Client: The target is a PX domain-containing protein from Tylenchoidea: MPVIIFIFFKVMSSLVQDETECKSTLGTLLYTERKIYGFSAKVVDVILPTSSLFGHVEYKLELKASPHNAIDNEPRIFNMSTRFKVISRLYSTLAMIHRNLYLKDKFPSFAEPKFFGTASPETVTERRNAIDNFLQFVLNNETLCKSRALQAFIEETKEFLPTDSNETEEIEIKSNDVENNKIENTSENKQNEVKEKGEEKEEVK

The starting minibinder is: MTAKERRRAIRKALRKVRRKAKELLKIVAKKSKKKARKVARKFNGMLIALGMFNPSSEQDAEAHVEFVFKQMEQVVKDAL

Predicted structure:
Amino acid sequence: MPVIIFIFFKVMSSLVQDETECKSTLGTLLYTERKIYGFSAKVVDVILPTSSLFGHVEYKLELKASPHNAIDNEPRIFNMSTRFKVISRLYSTLAMIHRNLYLKDKFPSFAEPKFFGTASPETVTERRNAIDNFLQFVLNNETLCKSRALQAFIEETKEFLPTDSNETEEIEIKSNDVENNKIENTSENKQNEVKEKGEEKEEVK
Amino acid sequence: MTAKERRRAIRKALRKVRRKAKELLKIVAKKSKKKARKVARKFNGMLIALGMFNPSSEQDAEAHVEFVFKQMEQVVKDAL
Repeated sequence: MPVIIFIFFKVMSSLVQDETECKSTLGTLLYTERKIYGFSAKVVDVILPTSSLFGHVEYKLELKASPHNAIDNEPRIFNMSTRFKVISRLYSTLAMIHRNLYLKDKFPSFAEPKFFGTASPETVTERRNAIDNFLQFVLNNETLCKSRALQAFIEETKEFLPTDSNETEEIEIKSNDVENNKIENTSENKQNEVKEKGEEKEEVK
Repeated sequence: MTAKERRRAIRKALRKVRRKAKELLKIVAKKSKKKARKVARKFNGMLIALGMFNPSSEQDAEAHVEFVFKQMEQVVKDAL
């Protein structure tokens, strides 16, 4: 027992990497400004591959730092792209950290891996919802948001910075064309049951 | 905090947690070696998880250690 315990502890210390500092603006906000900002995430677009054999579904993410006091601060918006495989790897890592720290809040479920039919409307919808739910949970978890895995994931984000053109776009709002009522229009999802039946590819774990 | 300072702070944090784990495991082992083995695996998982964080300051590194100490004490309480 004692020898095995010490050996494990020693091997684990070598997993600490020197260069794993998060340098993204969003990462800094998550670390230091949670009193000012609440955080949210949403899949805002899905780009289907041009070929089911050579492409991947691309999920466009909007990550948002929303000030608790909108009078004193403005929301800050960050964009990135990901693939389901990449965010699934993040999910697995954070689930392991959550379990190993015995955190009490309930870790969300995720979408099942699939090796075929990943561009179908049903799969895309399921995965959008899973991504939204998972990222919303992690960004609001004070412990998990500080992990190297999450910090590395969000380093790909780019902040959307309003410009003079953004300010002038507000002028273009017409009296009657107010789309405050813009109901979630039919997010496209073109049907087209482009389903291909691959054999299963194995392997769990 | 520089990368060098972070690495030093993480190694210090891991040493503190490792020392606390040894102390708690001696207590549990007096009651049951089987339970101590089970708790040791849980503590090893906590060390792995702690190594996956980058502290933003020395104070933040200490906060991570204190959080892990609380989790370790709860695991011992649940095992006994």

Consultant: Every verdict on binding here comes from assessing the interface of a predicted structure, so neither structures nor outcomes are measured.

Client: What does Gln71→Asn do to the binder?

Consultant: Predicted affinity is much lower. Gln71 hydrogen-bonds to the backbone of target Leu101 and Tyr102, whereas the variant has no reliable placement. Asparagine keeps the amide but is a carbon shorter, probably too short to reach.

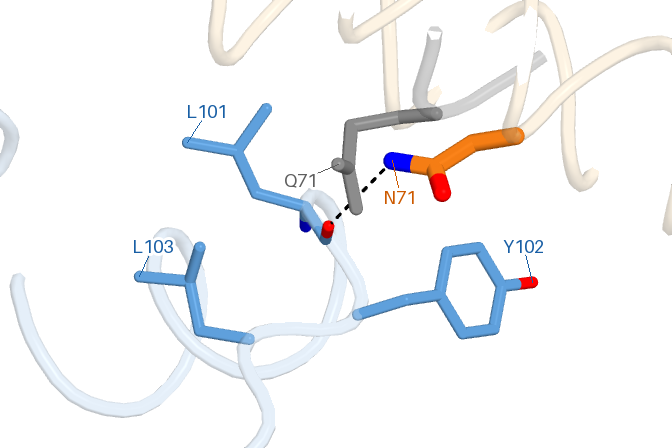
Gln71→Asn near target Leu101 and Tyr102, with the old side chain gray, the new one orange and target residues blue. The close-ups each come from a single predicted structure, whose polar contacts are dashed; a bond that most other predictions lack is treated as absent in the text.

Client: And Asp60→Ile, in the third helix?

Consultant: That candidate ranks far lower. Asp60 forms a salt bridge with target Lys146, which isoleucine cannot make. Losing that charge pairing may be why no convincing complex emerges.

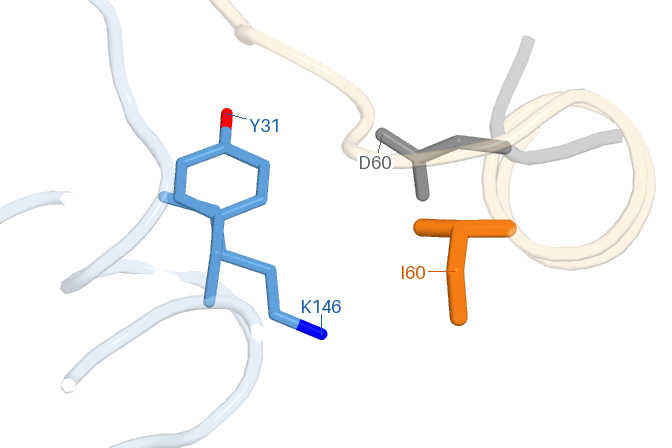
Asp60→Ile beside target Tyr31 and Lys146.

Client: What about Arg6→Met together with Phe53→Ala?

Consultant: It is a much poorer predicted binder, with an uncertain position on the target. In the reference, Arg6 lies against target Glu21, and Phe53 against target Ile97, Leu101, Thr143, Lys146 and Ser147. Alanine could leave that patch uncovered, but either change may be responsible.

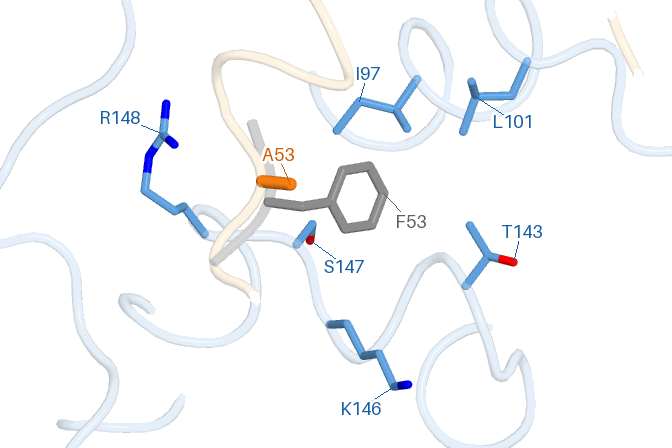
Phe53→Ala overlaid on the reference pose, with target Ile97, Leu101 and Lys146.

Client: How does Leu14→Met fare?

Consultant: It ranks about the same, so the reference stays. Leucine only grazes target Val16, and methionine only grazes target Met12. Exchanging similar hydrophobic side chains at so light a contact seems to matter little.

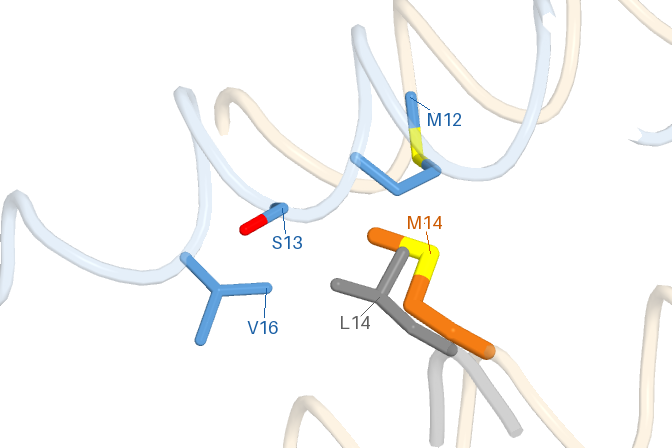
Leu14→Met near target Met12 and Val16.

Client: Suppose the change is Phe53→Met alone.

Consultant: This is predicted to bind better and becomes the reference. In the loop between the second and third helices, methionine keeps the contacts with target Thr143, Lys146 and Ser147 but gives up Ile97 and Leu101. A flexible hydrophobic chain may fit more easily than a rigid ring, though the contacts alone don't explain the gain.

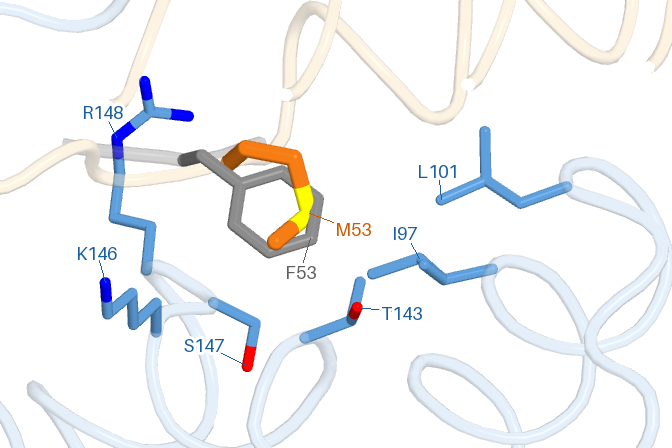
Phe53→Met among target Ile97, Leu101, Thr143, Lys146 and Ser147.

Client: What happens with Ala49→Gln?

Consultant: The candidate is predicted to bind far worse. Ala49, in the second helix, nestles against target Ile97 and Leu101, while the variant finds no dependable fit. That hydrophobic spot probably lacks room for a longer side chain.

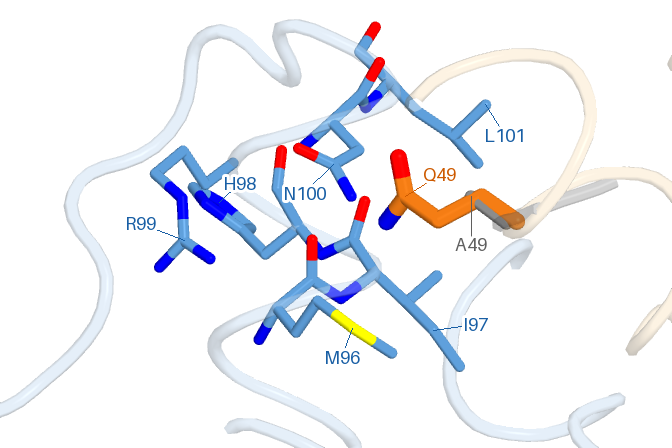
Ala49→Gln overlaid on the reference pose, with target Ile97 and Leu101.

Client: And Asn44→Trp, on the same helix?

Consultant: It ranks far lower, without a credible docked arrangement. Asn44 rests on target Phe8. Tryptophan could in principle stack with that ring, but its bulk may push the helices apart.

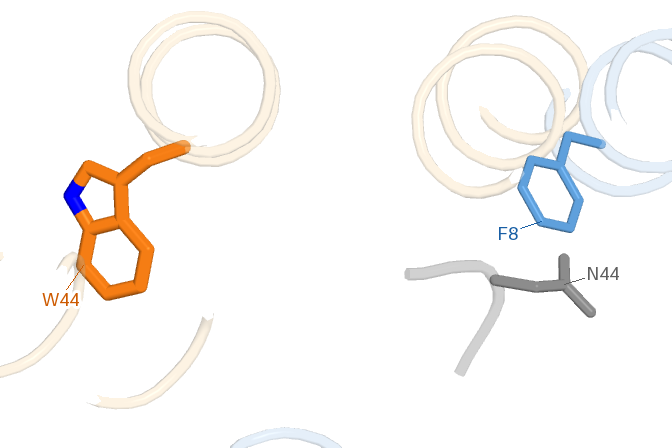
Asn44→Trp overlaid on the reference pose, with target Phe8.

Client: How about Val75→Leu?

Consultant: Predicted affinity is higher, and this is the new reference. Both side chains touch target Tyr102, but the longer leucine may cover the ring better. Binder Leu14 also gains contact with target Leu15, and binder Asn44 with target Val11.

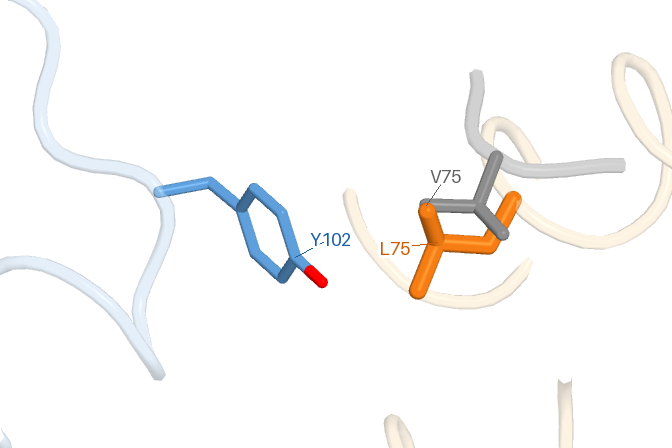
Val75→Leu beside target Tyr102.

Client: What comes of Phe43→Asp?

Consultant: A much poorer predicted binder, whose placement is unresolved. Phe43 meets target Phe8, ring against ring. Aspartate puts a charge into those hydrophobic surroundings and might also disturb the binder's own packing.

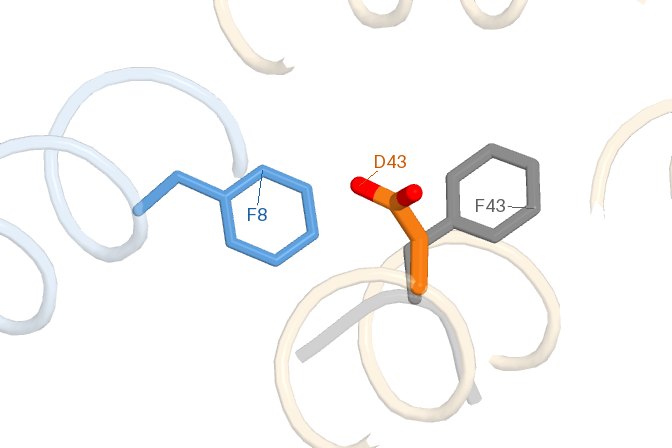
Phe43→Asp overlaid on the reference pose, with target Phe8.

Client: Take Ala49→Leu with Ser56→Ala.

Consultant: Predicted affinity is far lower, and the complex is poorly defined. In the reference, Ala49 touches target Ile97 and Leu101, and Ser56 touches target Tyr31. Crowding at position 49 would fit both this result and the glutamine one, but the loop change could contribute.

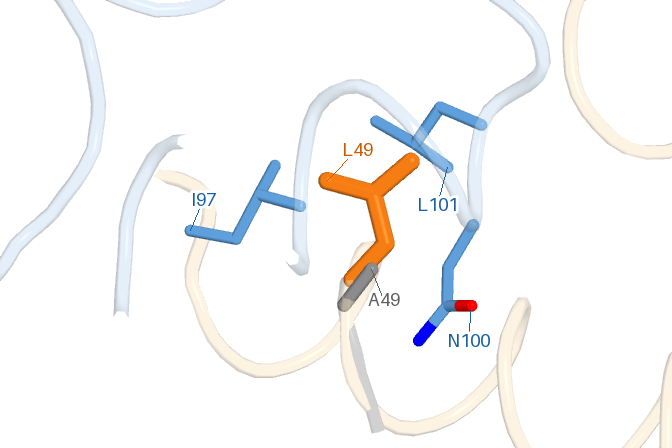
Ala49→Leu overlaid on the reference pose, with target Ile97, Asn100 and Leu101.

Client: What about Gly45→Gln plus Asn54→Leu?

Consultant: The pair ranks lower. Gly45's backbone hydrogen bond to target Asn100 gives way to simple packing. Leu54 keeps the backbone bonds to target Tyr31 and Lys146 and adds contact with Thr20 and Ser147, but loses asparagine's side-chain bond to Tyr31. The binder's first helix gains contacts while its second loses some. The missing hydrogen bonds may outweigh the gains, though neither change is isolated.

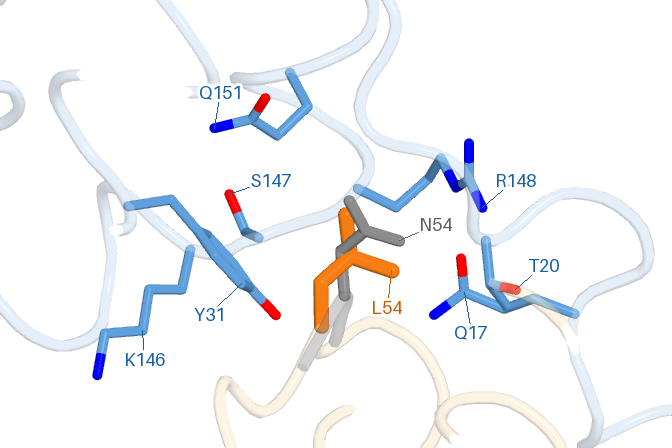
Asn54→Leu with target Thr20, Tyr31, Lys146 and Ser147.

Client: And Ile10→Leu with Ser56→Asp?

Consultant: This is a better predicted binder, and both changes enter the reference. Ile10 has no consistent partner, whereas Leu10 reaches target Val16. Asp56, like serine, lies against target Tyr31. Binder Arg7 gains a backbone hydrogen bond to target Glu19 and binder Leu47 meets target Phe9, while some packing on target Ile4 and Phe8 disappears. The new hydrophobic contact plausibly helps, but the credit cannot be divided.

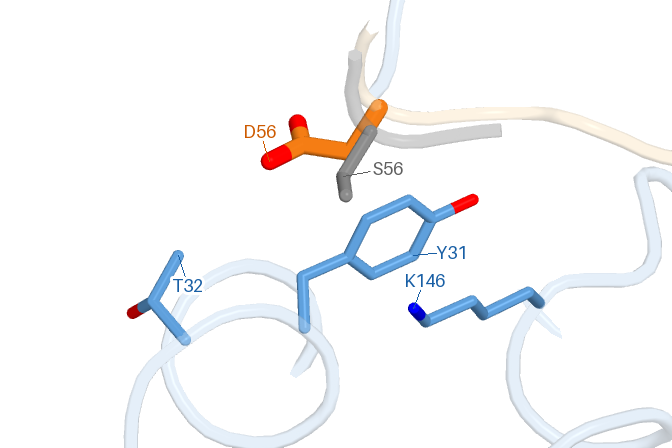
Ser56→Asp near target Tyr31, Thr32 and Lys146.

Client: What does Asn54→Asp do here?

Consultant: It is predicted to bind much worse, with no trustworthy pose. Asn54 hydrogen-bonds to target Tyr31 and Lys146 and leans on Arg148. Aspartate has nearly the same shape, but brings a negative charge close to binder Asp56, which may unsettle the loop.

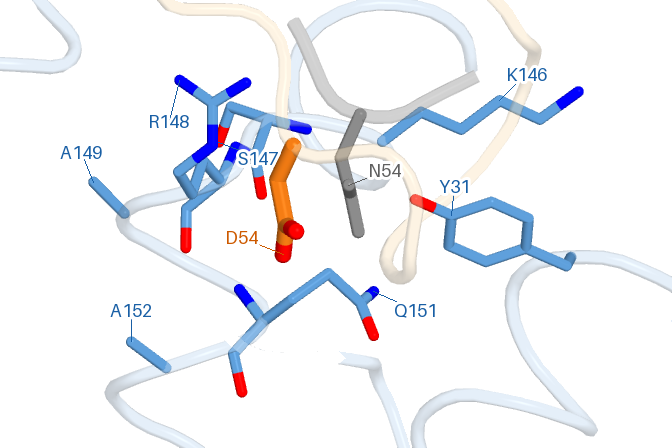
Asn54→Asp overlaid on the reference pose, with target Tyr31, Lys146 and Arg148.

Client: How does Lys30→Ile compare?

Consultant: It ranks far lower and yields no reliable complex. Lys30, in the first helix, has no lasting contact with the target, so the contacts don't explain this.

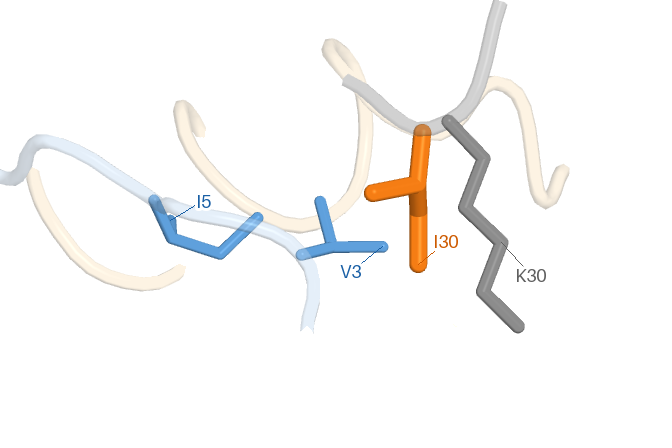
Lys30→Ile overlaid on the reference pose, with target Val3 and Ile5.

Client: And Asp56→His?

Consultant: The candidate ranks higher and takes over as the reference. Histidine keeps the contact with target Tyr31 and adds a hydrogen bond to target Gln151, so a ring that can also hydrogen-bond appears to suit this spot. Binder Met53 shifts from target Thr143 and Lys146 to Ile97, and binder Leu47 picks up target Phe8. The gain comes even though binder Arg7 loses its bond to target Glu19 and binder Arg6 approaches the like-charged target Arg148.

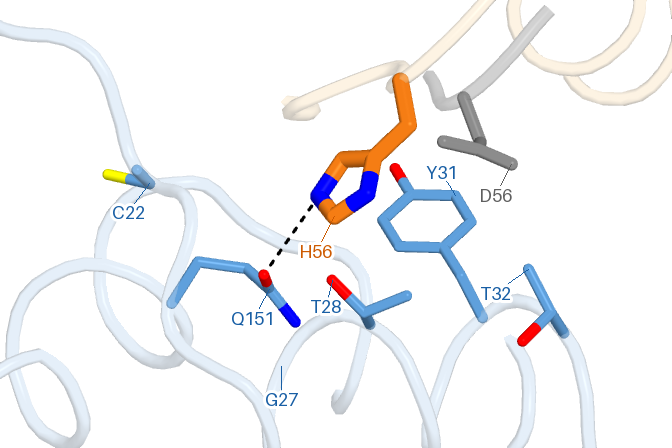
Asp56→His with target Tyr31 and Gln151.

Client: What about Phe67→Asn together with Leu75→Tyr?

Consultant: Predicted affinity is much lower. Phe67's packing on target Leu103 is replaced by a hydrogen bond to the backbone of target Leu101, and Tyr75 only brushes target Tyr102. Binder Leu10 also loses target Val16, and binder Gly45 its bond to target Asn100. Thinner hydrophobic cover along the third helix is a likely cause, with neither change singled out.

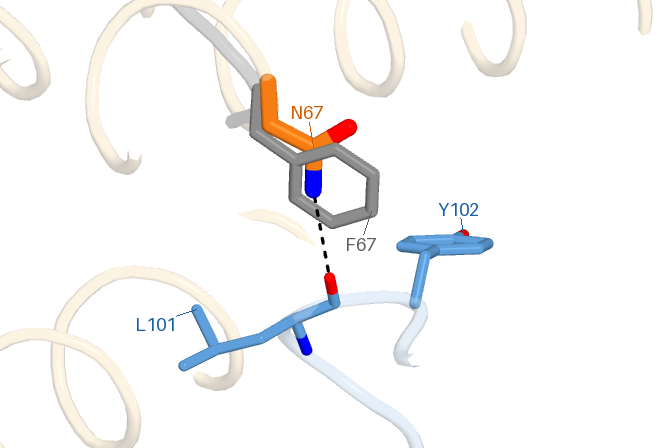
Phe67→Asn near target Leu101 and Tyr102, with the old binder overlaid on the new pose.

Client: And Asn54→Asp again, now alongside His56?

Consultant: It ranks about level, so Asn54 stays. Aspartate keeps the backbone bonds to target Tyr31 and Lys146 and the packing on Arg148 and Gln151. The earlier Asn54→Asp candidate differs only in having Asp56, which supports the idea that neighbouring negative charges cause its drop.

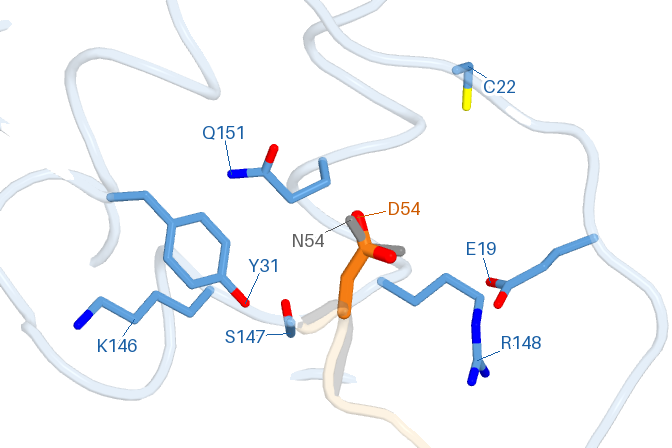
Asn54→Asp with target Tyr31, Lys146, Arg148 and Gln151.

Client: Which design is best overall?

Consultant: The one carrying Ile10→Leu, Phe53→Met, Ser56→His and Val75→Leu. It is predicted to bind far better than the start, with a confidently modelled interface. Its sequence is: MTAKERRRALRKALRKVRRKAKELLKIVAKKSKKKARKVARKFNGMLIALGMMNPHSEQDAEAHVEFVFKQMEQLVKDAL

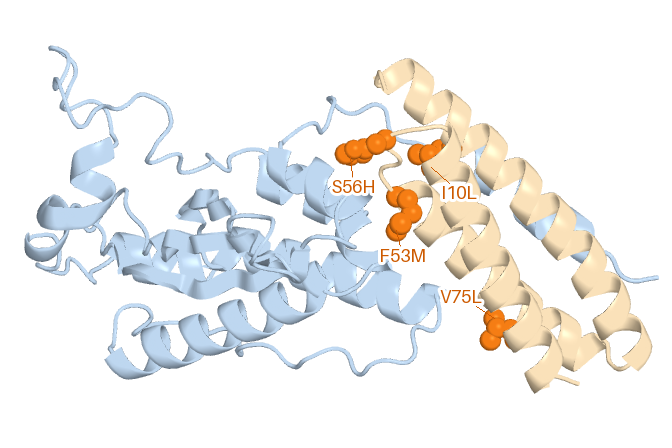
The final complex, with the target pale blue, the binder pale orange and side chains that differ from the start as orange spheres.

Client: So what does this target want from a binder?

Consultant: The predictions favor hydrophobic cover for the target's helix from Phe8 to Leu15 and the adjoining Val16, supplied by binder Leu10, Leu14, Leu47 and Ile48. They favor small residues at binder positions 45 and 49, against target Asn100, Ile97 and Leu101. Along the target's Tyr102 and Leu103 loop, they favor Leu75 and Phe67 for packing, with Gln71 long enough to bond to the backbone.

In the binder's own loop, they favor flexible, hydrophobic Met53, a residue such as Asn54 whose backbone bonds to target Tyr31 and Lys146, and His56 between target Tyr31 and Gln151. Asp60 and Lys30 are worth keeping, although Asp60 ends up against target Tyr31 without its salt bridge and Lys30's role is unexplained.

The predictions argue against bulk at binder positions 44 and 49, aspartate at 43, a shorter amide at 71, and aspartates at both 54 and 56.